Substitutions in an antibody Fv against an enterococcal Ig domain protein

The target was a bacterial Ig domain-containing protein from Enterococcus.

Target sequence: MKYKRNIKMKEYTLGKDTHVSGELLGDIKTIRLEVDGELKRGSTLEFTDKTAFNYYAIDKIKNKHSKVYMVAFDDNDQYVLKRRVKIK

Starting Fv, with heavy (H:) and light (L:) chains each numbered sequentially: VH: EVKLVESGGGLVQPGGSLTLSCATSGFDFDERSMYWVRQTPEKRLEWVAYISSDGDLKYYSDAVKGRFTISRDNAKNTLFLQMSRLKSEDTAVYYCARKEGTPLQYWGQGTSVTVSS VL: DVVMTQTPLSLPVSLGDQASISCRSSQSQDEDDEPSSVHWYLQKPGQSPKLLIYKTHKRASGVPDRFSGSGSGTDFTLKISRVEAEDLGVYFCSQESKFPRYTFGGGTKLEIK

Structure prediction before any mutation:
């Protein structure tokens, strides 16, 4: 079964979590964190229709007021979508 | 203070090659994505290329794709644009730029490239 | 590509006049819960562009409050309430809704009548 492309994420707790965690739906090959408009290092996972991810973020998310997104790219390095990371 | 200084421009014949450099200081270059933007003699501003902070993600405008290569040396805080098969339409002032948030906040003074027979 | 159509191309004014510059995008610039990523630059002769307004209405550091920006959807406006001599130059709008592409309007030359 094909899933429509999406990113589902747990909330990120500043000071407690080290990773942004969640699930990728559809044919997403690479994710990158975007922090206050700056795109960070990529993480490439082996994907099927549905893949769990655990993105190391503690060195990138420094305060709770930052605008943080998880950004998804396809297998041609083309932008697919982004989702806001909720930070508490 | 953020500084971006382009160099390497000049006069070149059609079909020729040229490599531009952008020396940077005043910020953590290896944490920032970088851009090339050019301004034509008609004063139109055109995005040329993008490179991610780690250098692994590169995008080009359709006008230059396949002819230009963006690269960076994070150890030397330097951005590059290798230009080949130059056309008269590539005549422009070339700026390196860095965004802050979403807009391109920091621009160099530019380096001039003239492609003429 | 998203096309930014900027009008007028030339805007002759007297010092102290109000000035208004329009930028229209070929696609909506609306964002969820955020101002549009439409930005304005001023380029003075012999200089690189300098950011004036970002995210539709936010003034960059050191920009006087006589500059204001507004708009949504496809229509965006830069206003100068009282033009001063240091405001003369070429104004550009820009957008980046299709990462990482910036596209720019064609420019508006603000000049003395």
């Amino acid at each position: 079964m094909k899933y429509k492309r999406n990113i589902k994420m747990k909330e990120y707790t500043l000071g407690k979590d080290t990773h942004v965690s969640g699930e990728l739906l559809g044919d997403i090959k690479t994710i990158r964190l975007e922090v206050d408009g700056e795109l960070k290092r990529g993480s490439t996972l082996e994907f099927t229709d549905k893949t769990a991810f655990n993105y190391y973020a503690i060195d990138k998310i420094k305060n709770k007021h930052s605008k943080v997104y998880m950004v998804a790219f396809d297998d041609n390095d083309q932008y697919v979508l982004k989702r806001r990371v909720k930070i508490k | 203070e953020v500084k971006l200084v382009e160099s390497g421009g000049g006069l070149v014949q059609p079909g020729g090659s040229l490599t531009l450099s952008c020396a940077t200081s005043g910020f953590d270059f290896d944490e920032r994505s970088m851009y090339w933007v050019r301004q034509t003699p008609e004063k139109r501003l055109e995005w040329v290329a993008y490179i991610s902070s780690d250098g692994d993600l590169k995008y080009y405008s359709d006008a230059v794709k396949g002819r230009f290569t963006i690269s960076r040396d994070n150890a030397k805080n330097t951005l590059f644009l290798q230009m080949s098969r130059l056309k008269s339409e590539d005549t422009a002032v070339y700026y390196c730029a860095r965004k802050e948030g979403t807009p391109l906040q920091y621009w160099g003074q530019g380096t001039s490239v003239t492609v003429s027979s | 590509d998203v096309v930014m159509t900027q009008t007028p191309l030339s805007l002759p004014v007297s010092l102290g006049d109000q000035a208004s510059i329009s930028c229209r995008s070929s696609q909506s610039q609306d964002e969820d819960d955020e101002p549009s990523s439409v930005h304005w630059y001023l380029q003075k002769p012999g200089q690189s562009p300098k950011l004036l307004i970002y995210k539709t209405h936010k003034r960059a550091s050191g920009v006087p409050d006589r500059f204001s920006g507004s708009g949504s959807g496809t229509d965006f406006t830069l206003k100068i309430s009282r033009v001063e001599a240091e405001d003369l130059g070429v104004y550009f709008c820009s957008q980046e809704s299709k990462f990482p592409r910036y596209t720019f309007g064609g420019g508006t030359k603000l000049e003395i009548k």

Every structure and every gain, loss or tie described here was computed, not measured.

In the first trial, predicted affinity for the H:Y59F/H:G101K variant went down relative to the starting design, the initial reference. H:Y59 had hydrogen-bonded to the backbone of the target's D77 (target residues carry no prefix), and phenylalanine lacks the necessary hydroxyl. Lysine also added bulk where H:G101 had grazed D36 and G37. The variant could not be placed reliably, so both explanations remained inferences.

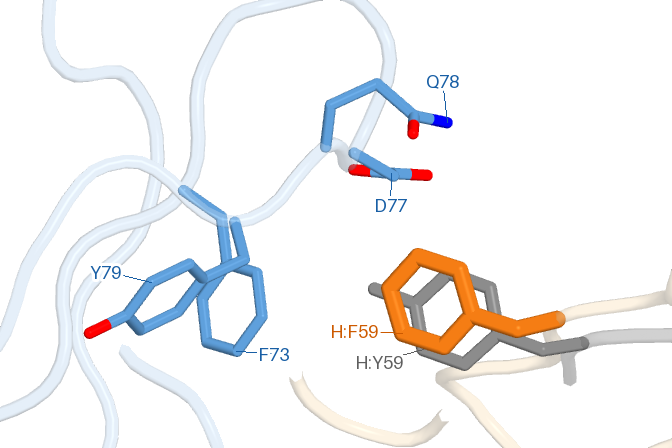
H:Y59F beside target F73, D77, Q78 and Y79, with the old side chain gray, the new one orange and target residues blue. Throughout, dashed lines are the polar contacts of just the one model drawn; the description keeps to bonds found in a majority of the models.

H:D54Y/H:K99T was predicted to bind more loosely than the reference. In CDR-H2, H:D54 had formed a salt bridge with the target's R32, while H:K99 in CDR-H3 had hydrogen-bonded to the G37 backbone. Tyrosine has no charge and threonine little reach, so either contact could have failed, though no dependable pose emerged to check.

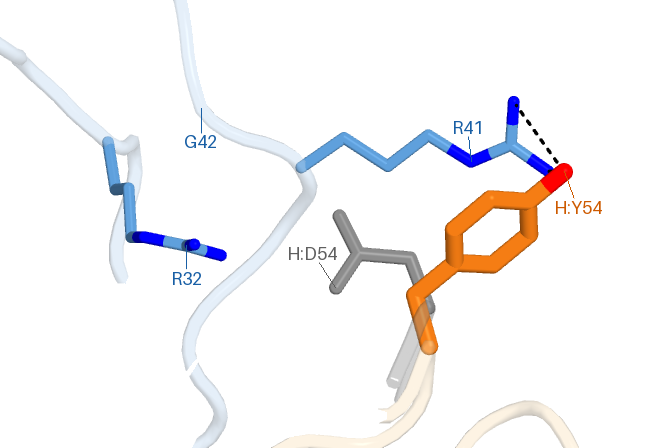
H:D54Y with target R32, R41 and G42.

H:R32L/H:S33I, in CDR-H1, yielded a weaker predicted binder. H:R32 had rested against E38, which H:S33 held through backbone and side-chain hydrogen bonds. The new pose was uncertain, but hydrophobic side chains were plausibly poor company for that carboxylate.

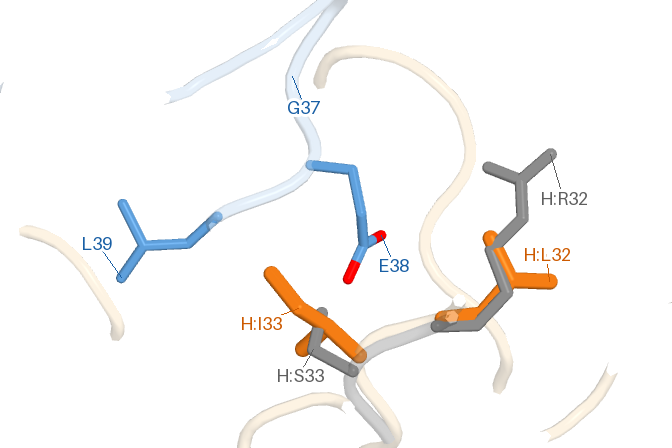
H:R32L/H:S33I near target G37, E38 and L39, with the variant overlaid on the earlier pose.

The binder with H:S33E/H:S53R was expected to bind less avidly than the reference. Glutamate put a negative charge where serine had bonded to E38, and arginine enlarged a position that had only brushed E38 and L39. Repulsion or crowding was possible, but the modelled complex was too uncertain to say.

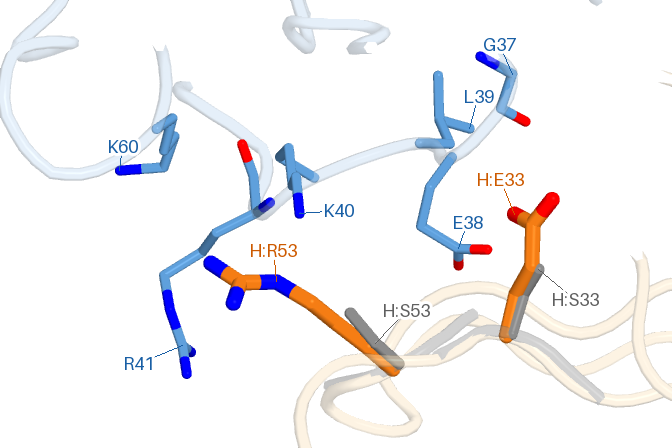
H:S33E/H:S53R near target E38, L39, K40 and R41, with the variant overlaid on the earlier pose.

In predicted binding, H:R32W/H:L57I/H:G101K was a step backward. It removed the positive charge beside E38, shifted the branching of the leucine lying against F73 and D77, and again put lysine near D36 and G37. No trustworthy pose resulted, and the effects could not be separated.

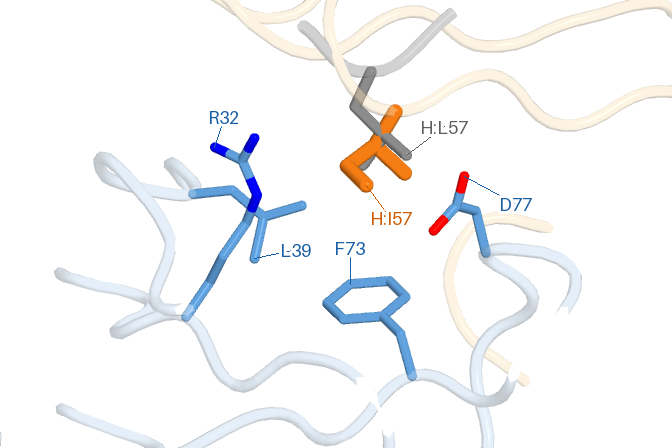
H:L57I with target R32, L39, F73 and D77.

When the binder carried H:R32Y/L:E34D, its computed affinity fell. Tyrosine replaced the arginine against E38, and aspartate shortened the CDR-L1 acid that had paired with K67, perhaps leaving it out of range. The new contacts could not be established.

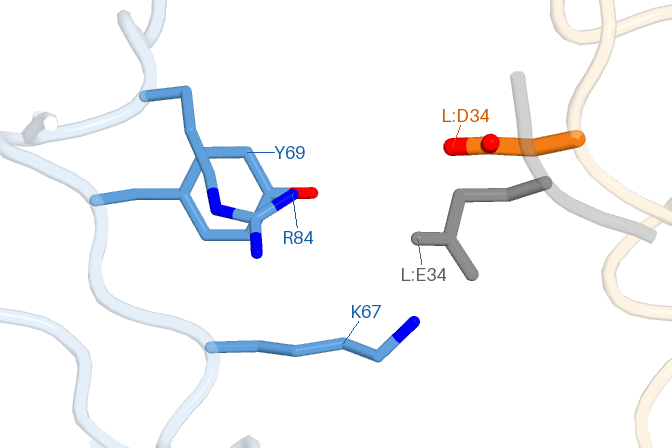
L:E34D near target K67, Y69 and R84, with the variant overlaid on the earlier pose.

Predicted affinity for H:E31R/H:D54E went down. The first substitution reversed a charge at the fringe of E38 and K40, and the second lengthened the acid paired with the target's R32. That salt bridge may have depended on geometry as well as charge, but the variant settled into no clear pose.

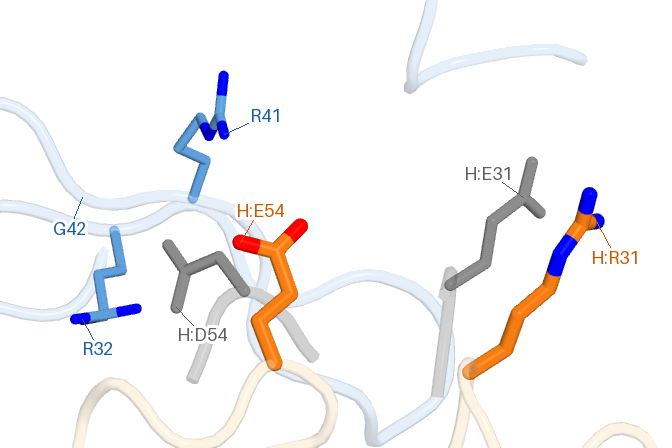
H:E31R/H:D54E with target R32, R41 and G42.

H:R32K/H:G101S was probably a looser binder than the reference, according to the prediction. Lysine kept the charge beside E38 but lacked arginine's flat guanidinium group, while serine added a small side chain near D36 and G37. Even these mild substitutions left the pose unresolved, and the starting design remained the reference.

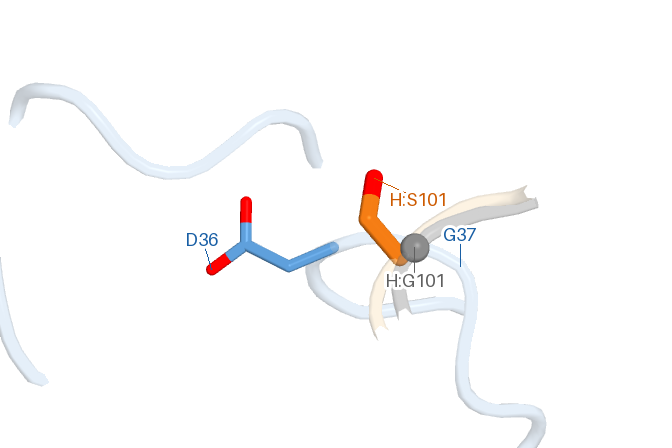
H:G101S with target D36 and G37.

L:D32E/L:K98R/L:P100W yielded a far tighter predicted binder and became the reference. None of these positions had made a lasting target contact, and L:E32 still made none. In CDR-L3, however, L:R98 and L:W100 both lay against Y79, and L:F99 now reached F73 as well as L39, although H:R32 lost its packing against E38. Guanidinium and indole groups suit aromatic surfaces, so covering Y79 was a likely cause, though no substitution was tested alone.

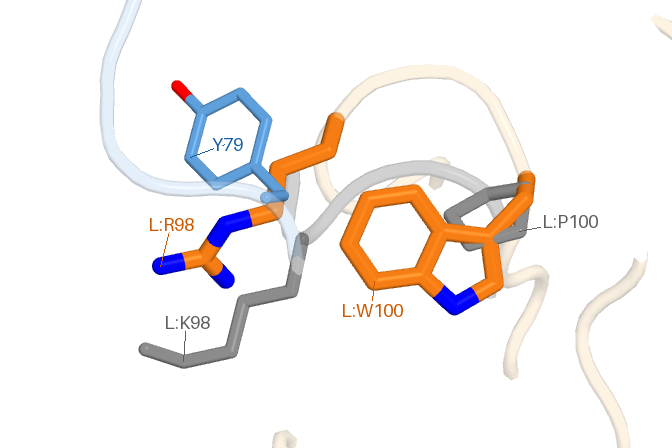
L:K98R/L:P100W with target Y79, the old binder overlaid on the new pose.

The binder with L:R98I/L:F99E was expected to bind about as avidly as the reference, which was retained. Isoleucine kept the Y79 contact and added K82. Position L:99 moved from L39 and F73 to Y79, while L:W100 took over the vacated pair. The tie suggested that covering this patch mattered more than which residue covered it.

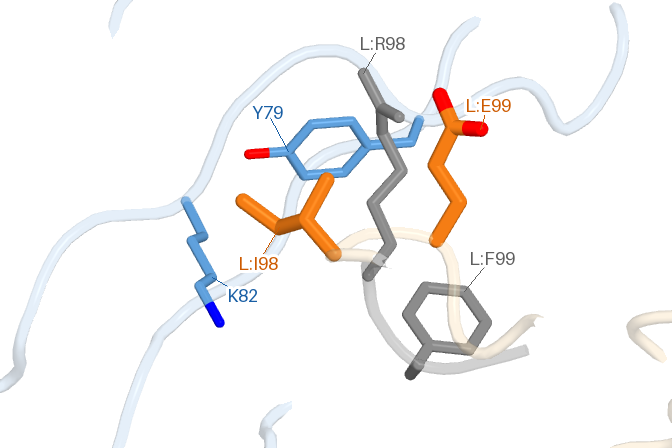
L:R98I/L:F99E with target Y79 and K82, the old binder overlaid on the new pose.

In predicted binding, H:E31P/H:Y59F was a large step backward. Proline gave up a marginal contact with E38, although H:R32 packed there again. H:F59 lost the hydrogen bond to the D77 backbone and only skimmed F73 and D77. The missing hydroxyl was a plausible cause, but so was proline's constraint on CDR-H1.

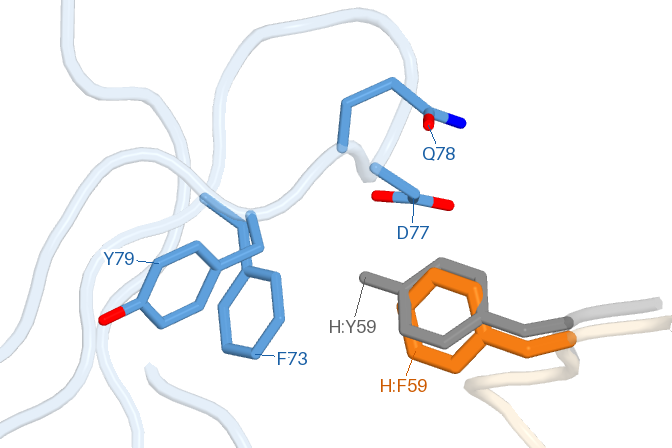
H:Y59F with target F73, D77, Q78 and Y79.

With L:Q29E/L:S97Q, computed affinity rose, and this variant became the reference. Neither position contacted the target consistently before or after, but L:D33 gained a salt bridge with R84. The benefit may therefore have been indirect, through the positioning of CDR-L1.

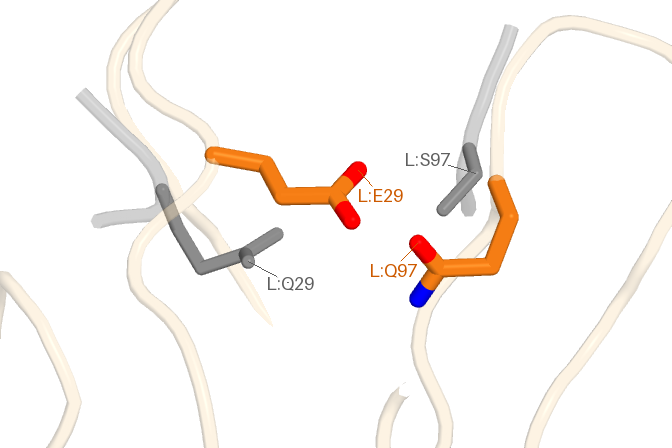
L:Q29E/L:S97Q, with no target residue near enough to show.

Predicted affinity for H:E31P/L:D33G dropped sharply. Glycine removed the salt bridge to R84 and a hydrogen bond to Y69. Proline again lost the light touch on E38, H:R32 went from a salt bridge with E38 to simple packing, and H:D54 left R41. A new contact between L:E32 and K82, and relief of a like-charge approach between L:K55 and K67, evidently did not compensate. Both proline variants fared much worse, but each also lost a polar contact at its other substituted site.

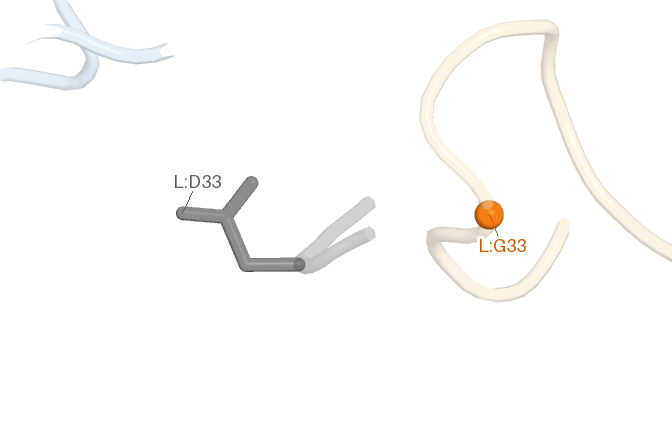
L:D33G, with the old binder overlaid on the new pose and no target residue near enough to show.

H:S33N/H:D54N was predicted to be far looser than the reference. H:N33 kept a side-chain hydrogen bond to E38 and added one to the L39 backbone, but the binder's backbone bond to E38 disappeared. Neutral H:N54 still touched R41 but ceded the salt bridge with the target's R32 to H:D56. Further away, H:Y59 lost a hydrogen bond to the Y79 backbone and L:D33 lost R84, suggesting that the local rearrangement unsettled the wider interface.

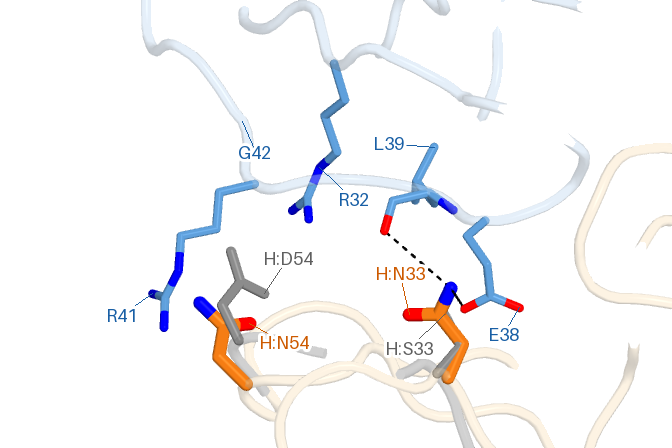
H:S33N/H:D54N with target R32, E38, L39, R41 and G42.

H:S33K/H:Y50L/L:R98N yielded a much weaker predicted binder, with no credible pose. It replaced the serine bonded to E38, a tyrosine at the edge of L39 and the arginine against Y79. Lysine complemented E38 in charge but may have been too long for the site, and asparagine offered Y79 less surface than arginine or isoleucine.

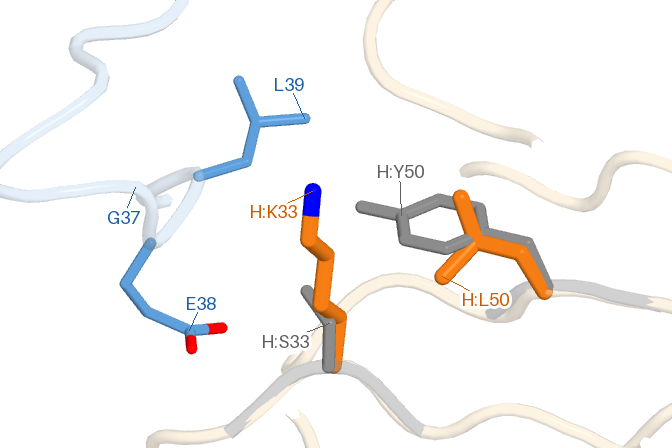
H:S33K/H:Y50L near target G37, E38 and L39, with the variant overlaid on the earlier pose.

The binder with L:E31D/L:K58N was expected to bind more avidly and became the reference. Shortening L:E31 removed its salt bridge with K82, and position L:58 in CDR-L2 had no stable target contact in either form. The contacts did not explain the gain.

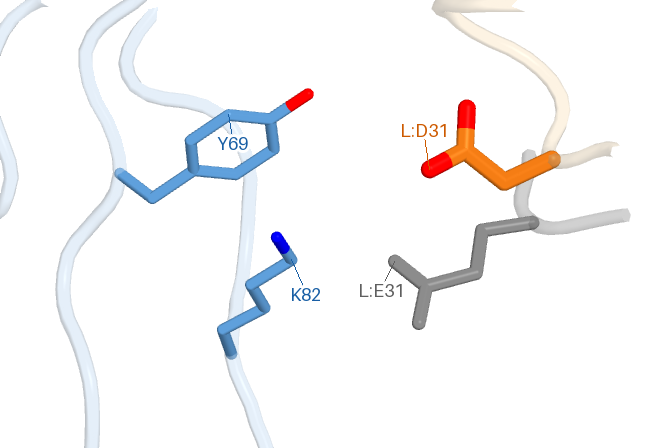
L:E31D with target Y69 and K82.

That variant was the best overall, with a confidently modelled interface and far stronger predicted binding than the start. It carried L:Q29E/L:E31D/L:D32E/L:K58N/L:S97Q/L:K98R/L:P100W and an unchanged heavy chain.

Final sequences: VH: EVKLVESGGGLVQPGGSLTLSCATSGFDFDERSMYWVRQTPEKRLEWVAYISSDGDLKYYSDAVKGRFTISRDNAKNTLFLQMSRLKSEDTAVYYCARKEGTPLQYWGQGTSVTVSS VL: DVVMTQTPLSLPVSLGDQASISCRSSQSEDDEDEPSSVHWYLQKPGQSPKLLIYKTHNRASGVPDRFSGSGSGTDFTLKISRVEAEDLGVYFCSQEQRFWRYTFGGGTKLEIK

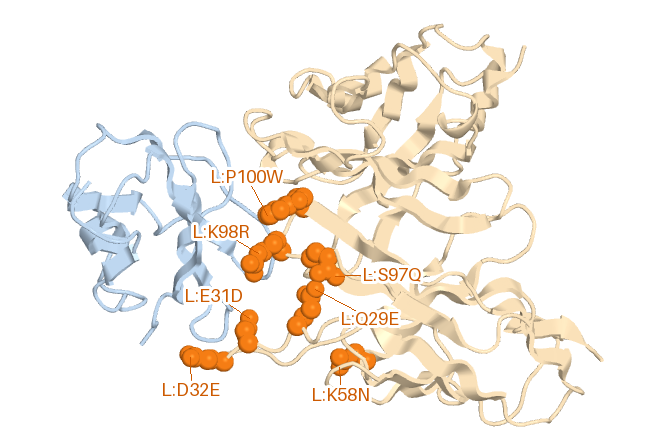
The final complex, with the target pale blue, the binder pale orange and side chains differing from the start as orange spheres.

The predictions favored a binder that covered the target's L39, F73 and Y79 with large side chains, here L:R98, L:F99 and L:W100, with some freedom in how they shared the surface. Around that patch, they favored specific polar partners: arginine at H:32 and a small serine at H:33 for E38, aspartate at H:54 for the target's R32, and aspartate at L:33 for R84. The tyrosine hydroxyl at H:59 served the D77 and Y79 backbones, lysine at H:99 reached the G37 backbone, and leucine at H:57 lay against the target's R32, F73 and D77. The salt bridge to K82 appeared dispensable.

The predictions disfavored replacing those polar partners, even conservatively, as well as proline at H:31 and lysine or serine in place of H:G101. Because substitutions always came in groups, these cautions applied more firmly to the combinations than to any single residue.